Biochemist: The target is D-alanine--poly(phosphoribitol) ligase subunit 2 from Eubacteriales.

Target sequence: MNELLEILHEINPATEFKGRTDLVDSGDLDSMSLVMLVSELNDEFDITIRVTDITPENFNSTENIMKLIHRLQSED

Starting nanobody, numbered sequentially along the chain: QLQLVESGGGLVQAGGSMRLSCAASGSISTDVMGWHRQAPGKQRELVAAIFRDFEYYDDSVKGRFTISRDNTKNTVYLQMNSLKVEDTAVYYCARQPYRGDGRTYWGQGTQVTVSS

This is the structural model for those sequences.
Amino acid sequence: MNELLEILHEINPATEFKGRTDLVDSGDLDSMSLVMLVSELNDEFDITIRVTDITPENFNSTENIMKLIHRLQSED
Amino acid sequence: QLQLVESGGGLVQAGGSMRLSCAASGSISTDVMGWHRQAPGKQRELVAAIFRDFEYYDDSVKGRFTISRDNTKNTVYLQMNSLKVEDTAVYYCARQPYRGDGRTYWGQGTQVTVSS
């Protein structure tokens, strides 16, 4: 979780990400930001986020982003 | 202040190829660079993006379009192959700075028209 929040802060330091459920729906994570985020997450957690994983359901909250990360890590 | 200037658009027959260029007035090496397109009556949509070594492609263009960049020339390219009539749109170069405020900066657009 702490690593995710650092990455999100680097992408957009003006946005509070914790406790949100609308990060994609609000536009705070637009498609260009999602590209940046996915790249950083793949490197940080040694995973491969696929295009089919890039959905509002998975990215609207930090909790759901961490669930996606943990699922992909278990697919080792 | 960083400016983005698109070029390379025009008229092409279906099945043909075209290469778009986006010249930036400053360094783009740490930024997300992308190509969006907007067809008449439609919303602007992301077509391809590049950040560091990571490349993203919309499903409709995978295998046909390739994004690349030359950091020494501050230029981003979109190689478009096997063009279809539905690829007809205004193509916009886009830039989002790393550690920015989450804003995307746009060029003026270049028209791509694919005829059957």

Structural biologist: All the structures and effects on binding are computed predictions, not measurements.

Biochemist: The first variant is Met33Pro in the binder's CDR1, where the methionine only grazes target Met32. What happens?

Structural biologist: It is predicted to bind more weakly than the start, which stays the running best. No reliable binding arrangement emerges, so there are no new contacts to interpret. Proline may disturb the local backbone.

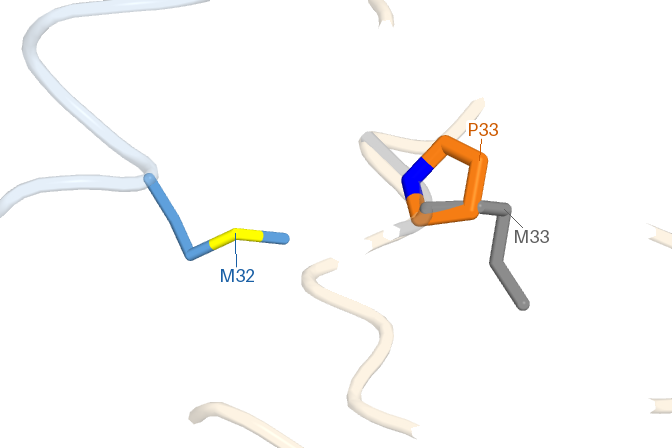
Met33Pro beside target Met32, with the old side chain gray, the new one orange and the target blue. Throughout, dashed lines are the polar contacts of just the one model drawn; the discussion ignores those that don't recur across predictions.

Biochemist: What about Thr104Lys in CDR3? The threonine hydrogen-bonds to target Asp30.

Structural biologist: Predicted binding is about the same, so threonine stays. Lysine forms a salt bridge with target Asp30 and leans on Met32, and binder Arg52 gains a salt bridge to target Asp43. Binder Gln96 loses contacts, however, which may offset those gains.

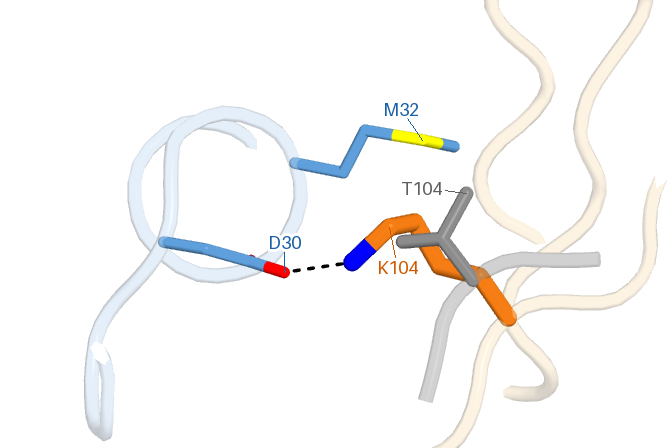
Thr104Lys with target Asp30 and Met32.

Biochemist: Binder Gln96, in CDR3, rests against target Met32 and Met36 and hydrogen-bonds to Ser33. How does Gln96Lys fare?

Structural biologist: This variant is predicted to bind more tightly and becomes the running best. Lysine lies along target Met32, Ser33 and Met36 and hydrogen-bonds to the backbone of Ile11. Its long hydrocarbon stem probably suits the methionines while letting the amino group reach a backbone carbonyl.

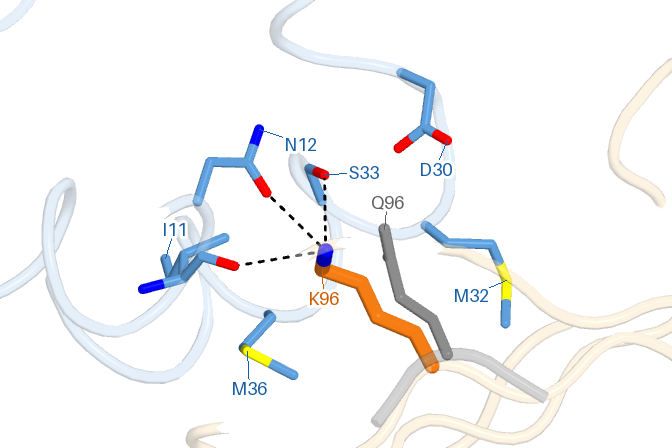
Gln96Lys among target Ile11, Met32, Ser33 and Met36.

Biochemist: In CDR2, binder Phe51 covers target Met36, Ser39 and Glu40. What does Phe51Tyr do?

Structural biologist: It leaves predicted binding essentially unchanged and is not kept. The ring holds the same contacts, and the hydroxyl adds a hydrogen bond to target Glu40. That bond may only repay the cost of taking both groups away from water.

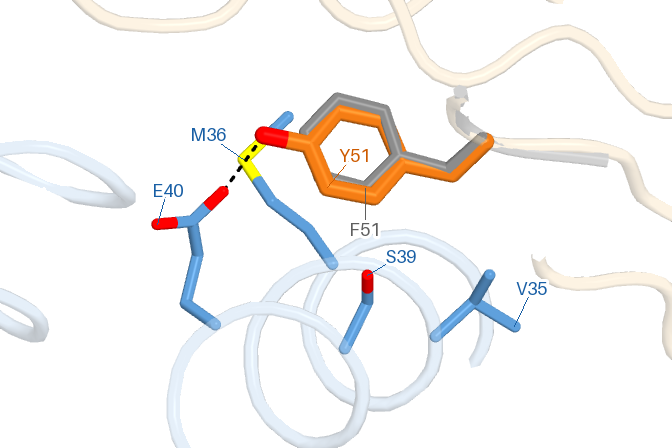
Phe51Tyr with target Val35, Met36, Ser39 and Glu40.

Biochemist: Now Tyr98Arg with Gly102Asn, both in CDR3. The tyrosine hydrogen-bonds to target Glu10 and contacts Met36, while the glycine brushes target Ile11, Asn12 and Pro13.

Structural biologist: The pair is expected to hurt and is dropped. Arginine still touches target Met36 and makes a salt bridge with Glu40, and asparagine meets target Asn12. Among other losses, binder Lys96 gives up its hydrogen bond to target Ile11. The loop may shift, but neither replacement can be blamed alone.

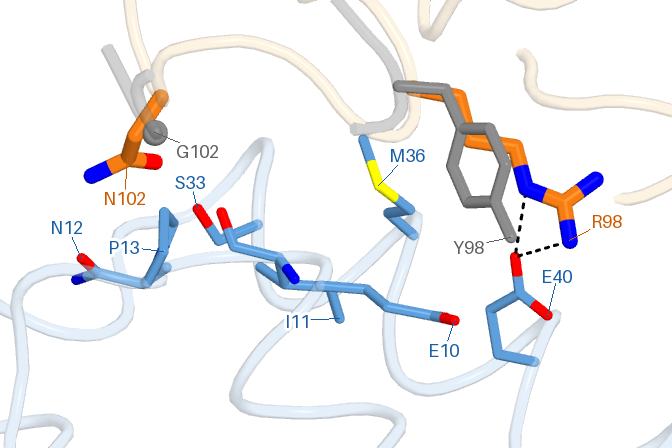
Tyr98Arg and Gly102Asn with target Glu10, Ile11, Asn12, Met36 and Glu40.

Biochemist: Binder Arg99 lies against target Glu10 and forms a salt bridge with it. What about Arg99Gly?

Structural biologist: Little change in binding is expected, so the running best keeps arginine. Glycine makes a backbone-to-backbone hydrogen bond with target Glu10, and binder Tyr98 trades its hydrogen bond for packing on target Glu10 and Ile11. These contacts plausibly compensate for the salt bridge.

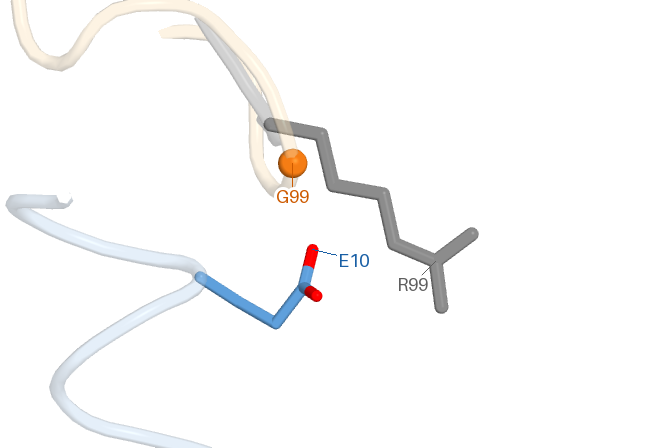
Arg99Gly next to target Glu10.

Biochemist: And Tyr56Val in CDR2, where the tyrosine touches target Val51?

Structural biologist: Predicted binding holds level, and the replacement is not carried forward. Valine contacts target Val35 instead, apparently exchanging one hydrophobic contact for another of similar worth.

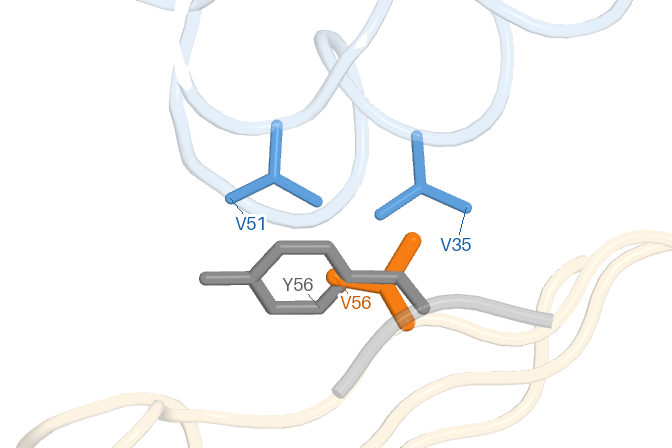
Tyr56Val with target Val35 and Val51.

Biochemist: Next come Ala94Val and Gly102Phe in CDR3. The alanine contacts target Met32, and the glycine skims target Ile11 through Pro13.

Structural biologist: Together they are predicted to bind more weakly, so neither stays. Valine keeps the contact with target Met32, and phenylalanine rests on target Pro13. The contacts don't explain the decline, though either larger side chain might strain the loop.

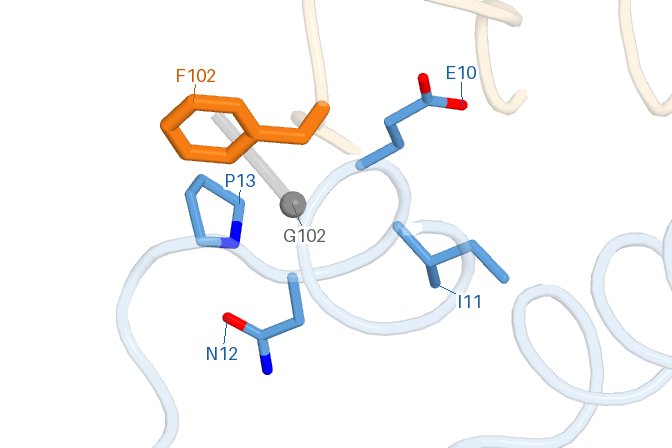
Gly102Phe with target Glu10, Ile11, Asn12 and Pro13.

Biochemist: What if Phe51Tyr is combined with Glu55Ile and Arg95Tyr? Binder Phe51 covers target Met36, Ser39 and Glu40, binder Glu55 has no steady contact, and binder Arg95 hardly reaches target Met32.

Structural biologist: The combination is expected to help, and all three enter the running best. Tyr51 hydrogen-bonds to target Glu40, while Ile55 and Tyr95 engage the target no more than their predecessors. Since Phe51Tyr alone makes little difference, the others probably contribute, perhaps by shaping the loops, but their shares cannot be separated.

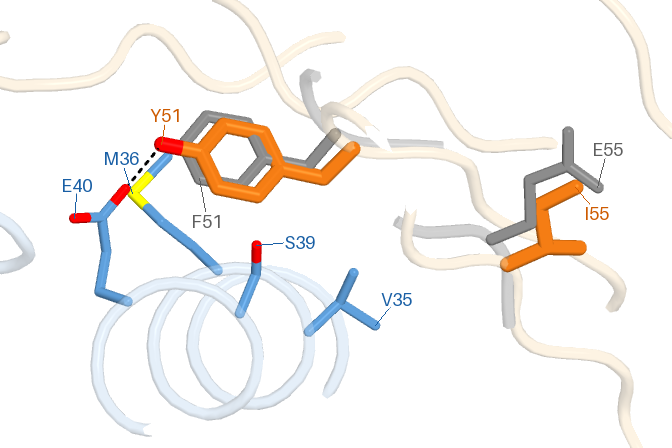
Phe51Tyr and Glu55Ile with target Val35, Met36, Ser39 and Glu40.

Biochemist: Then Phe54Tyr, Ile55Glu and Gly102Ala. The phenylalanine sits on target Val35 and Val38, the isoleucine has no lasting contact, and the glycine still skims target Ile11 through Pro13.

Structural biologist: This variant is predicted to bind more weakly and is set aside. Tyrosine adds target Ser39 and alanine meets target Asn12, but binder Arg52 loses its salt bridge to target Asp43. Restoring a negative charge near an acidic target could be costly, as could stiffening binder position 102.

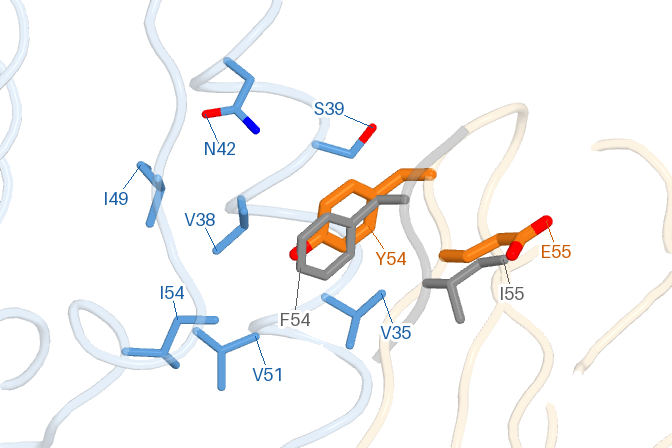
Phe54Tyr and Ile55Glu with target Val35, Val38 and Ser39.

Biochemist: Binder Gly34, in CDR1, makes only glancing contact with target Met32. How does Gly34Trp do?

Structural biologist: It is expected to hurt greatly, so glycine stays. The complex has no dependable predicted arrangement. My inference is that there is no room for so large a ring.

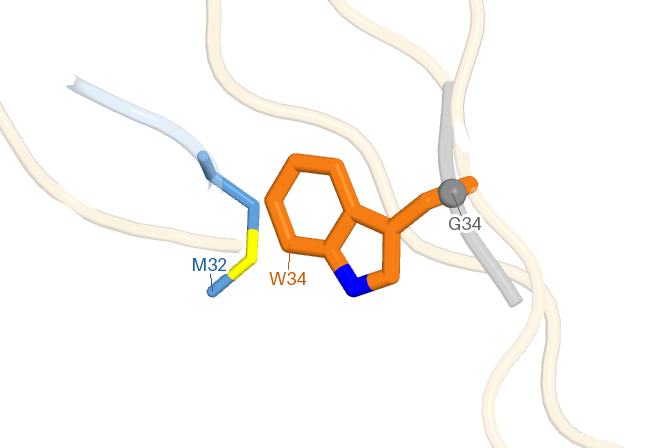
Gly34Trp near target Met32.

Biochemist: Consider Tyr51Phe, Phe54Tyr and Arg99Gly together. The tyrosine hydrogen-bonds to target Glu40, the phenylalanine touches target Val35 and Val38, and the arginine pairs with target Glu10.

Structural biologist: Binding is predicted to be much the same, and the running best stands. Binder position 51 loses its hydrogen bond, but binder Tyr98 now makes one to target Glu40. The new Tyr54 adds target Ser39, and Gly99 bonds to the backbone of target Glu10. Gains and losses seem to balance.

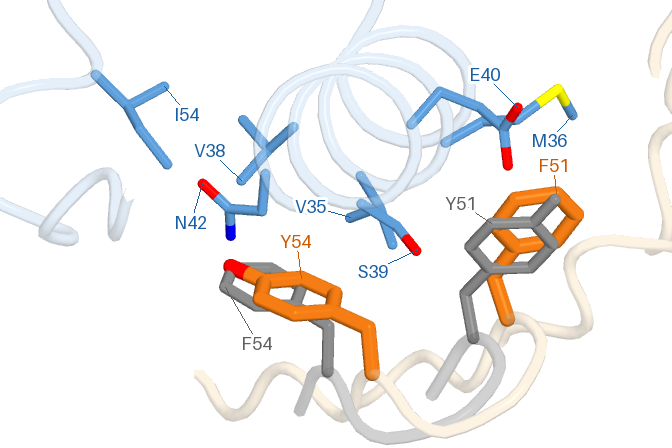
Phe54Tyr and Tyr51Phe with target Val35, Met36, Val38, Ser39 and Glu40.

Biochemist: What about Tyr56Leu with Arg99Gly? The tyrosine contacts target Val51, and the arginine has its salt bridge to target Glu10.

Structural biologist: The variant is predicted to bind more tightly, and both replacements join the running best. Leucine spans target Val35 and Val51, glycine bonds to the backbone of target Glu10, and binder Lys96 gains packing on target Ile11. Leucine may fit this hydrophobic patch better than tyrosine or valine, though no variant tests it alone.

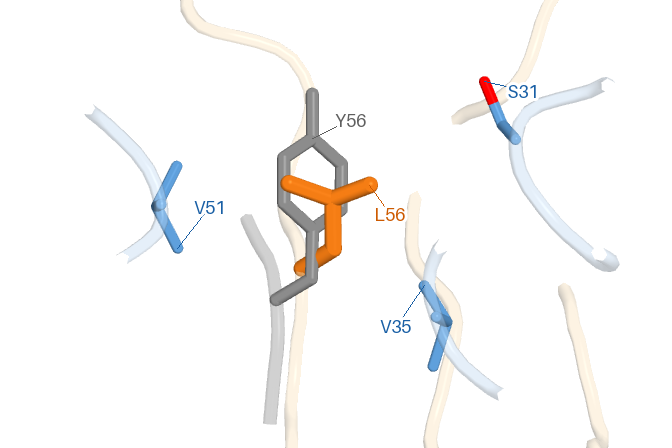
Tyr56Leu with target Ser31, Val35 and Val51.

Biochemist: Binder Tyr51 now covers target Val35, Met36, Ser39 and Glu40, hydrogen-bonding to the glutamate. What follows from Tyr51Val?

Structural biologist: It is predicted to bind far more weakly, so tyrosine is retained. Valine reaches only target Val35 and Ser39, leaving Met36 and Glu40 behind. Because phenylalanine is tolerated here, the ring's broad cover of the helix probably matters more than the hydroxyl.

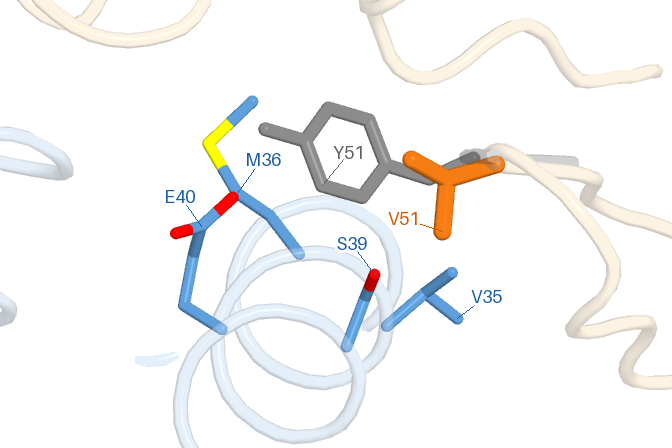
Tyr51Val against target Val35, Met36, Ser39 and Glu40.

Biochemist: And Gly100Tyr in CDR3? That glycine lightly brushes target Glu10 and Pro13.

Structural biologist: The replacement is expected to hurt and is left out. Tyrosine makes the same faint contacts, so they offer no explanation. The loop may prefer a backbone shape that glycine adopts more easily.

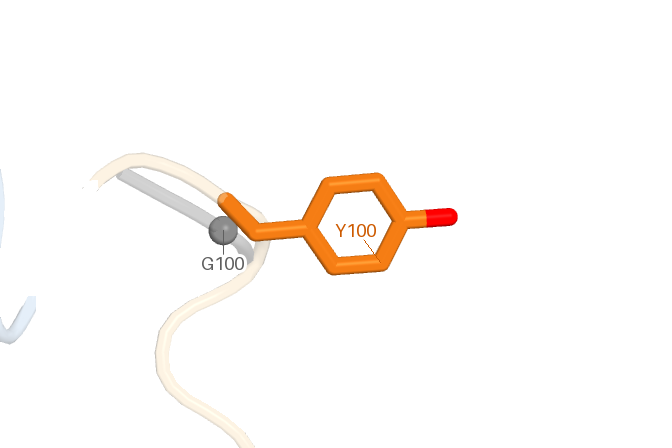
Gly100Tyr, with no target residue close enough to be drawn.

Biochemist: Next is Lys96Leu with Pro97Trp. The lysine contacts target Ile11, Met32, Ser33 and Met36 and hydrogen-bonds to Asn12 and the Ile11 backbone. The proline just grazes target Met36.

Structural biologist: This pair is predicted to bind more weakly and is not adopted. Leucine keeps target Met32, Ser33 and Met36 but makes neither hydrogen bond, and tryptophan adds no firm contact. Losing lysine's amino group is a plausible cause, although removing proline could also alter the loop.

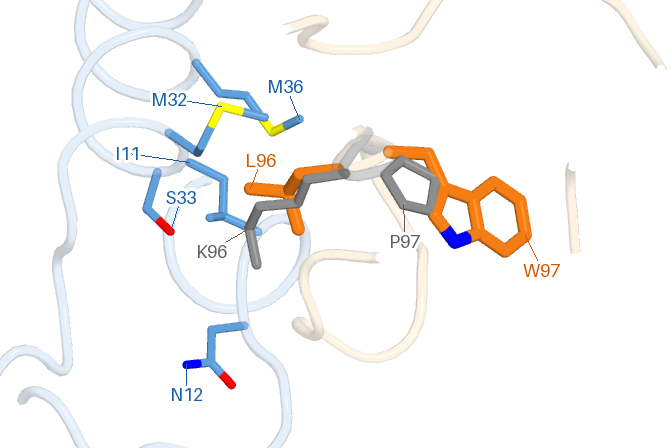
Lys96Leu and Pro97Trp with target Ile11, Asn12, Met32, Ser33 and Met36.

Biochemist: What does Gly102Pro do by itself, where the glycine skims target Ile11, Asn12 and Pro13?

Structural biologist: It is expected to hurt a great deal, and the running best is unchanged. Proline meets target Asn12, and contacts shift elsewhere: binder Lys96 loses packing on target Ile11, and binder Phe54 loses target Val51 and Ile54. A constrained CDR3 may change how the whole nanobody sits.

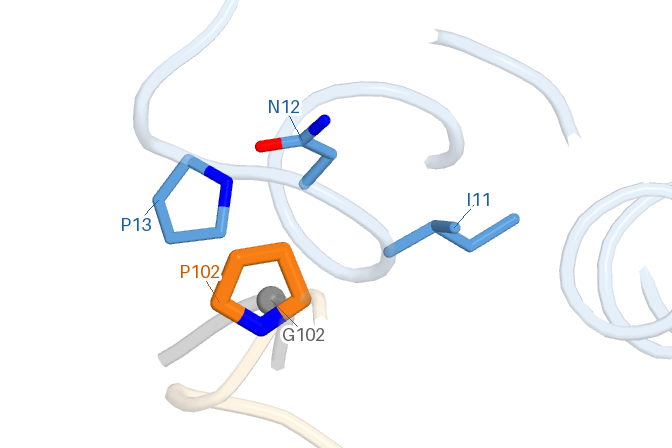
Gly102Pro beside target Ile11, Asn12 and Pro13.

Biochemist: And Gly102Trp, starting from those same light contacts?

Structural biologist: That is predicted to bind much more weakly, so glycine remains. Tryptophan lies across target Asn12, Pro13 and Ala14, but binder Lys96 loses its hydrogen bond to target Asn12. Every variant that replaces this glycine fares worse, suggesting that the loop needs its small size or backbone freedom.

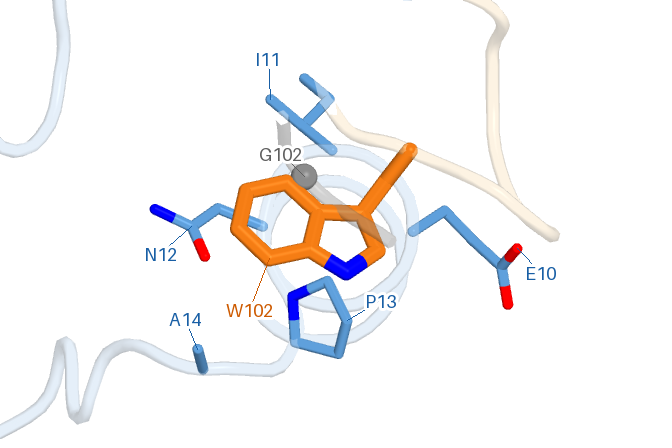
Gly102Trp with target Ile11, Asn12, Pro13 and Ala14.

Biochemist: In CDR1, binder Val32 touches target Met32, Val35 and Met36. What happens with Val32Ala?

Structural biologist: It is expected to help and becomes the running best. Alanine touches only target Met36, while binder Ala49 regains contact with target Val35. The smaller side chain may let its neighbors settle more comfortably against the helix.

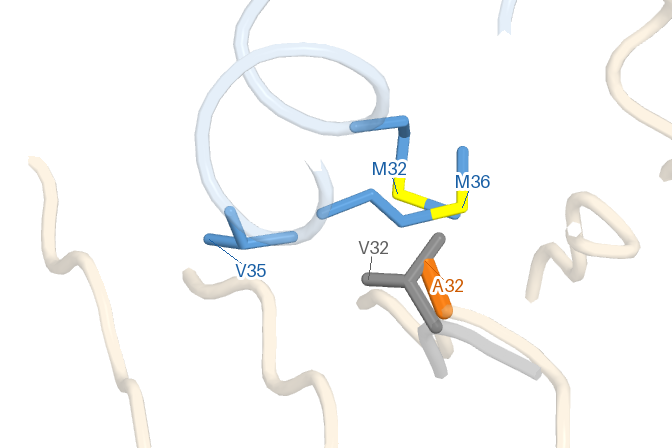
Val32Ala with target Met32, Val35 and Met36.

Biochemist: Which design is best overall?

Structural biologist: The one carrying Val32Ala, Phe51Tyr, Glu55Ile, Tyr56Leu, Arg95Tyr, Gln96Lys and Arg99Gly. It is predicted to bind far more tightly than the start, with a confidently modelled interface.

Final sequence: QLQLVESGGGLVQAGGSMRLSCAASGSISTDAMGWHRQAPGKQRELVAAIYRDFILYDDSVKGRFTISRDNTKNTVYLQMNSLKVEDTAVYYCAYKPYGGDGRTYWGQGTQVTVSS

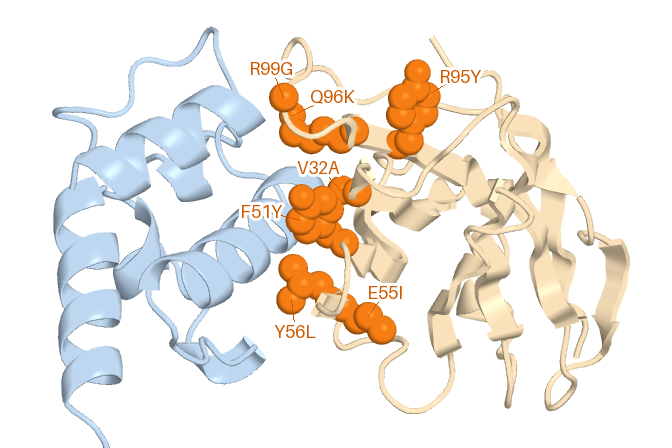
The whole final complex, with the target pale blue, the binder pale orange and side chains that differ from the start as orange spheres.

Biochemist: So what does this target want from a binder?

Structural biologist: The predictions favor hydrophobic cover for the target helix bearing Met32, Val35 and Met36, with polar partners at its edges. In CDR2, that means an aromatic ring at binder position 51, with Phe54 and Leu56 over the patch around target Val35, Val51 and Ile54. Binder Arg52 pairs with target Glu40 and Asp43.

In CDR3, they favor lysine at 96, running past the target's methionines to hydrogen-bond with its Ile11 and Asn12. Binder Tyr98 packs nearby, and position 99 can hold target Glu10 through backbone alone. Binder Ile55 and Tyr95 belong to a favorable combination, though their individual roles are unresolved.

Elsewhere on the binder, they favor small residues: alanine at 32 and glycine at 34, 100 and 102. They argue against bulk at those glycines, proline at 33 or 102, and shrinking the ring at 51 to valine. An extra salt bridge or hydrogen bond does not by itself ensure tighter predicted binding.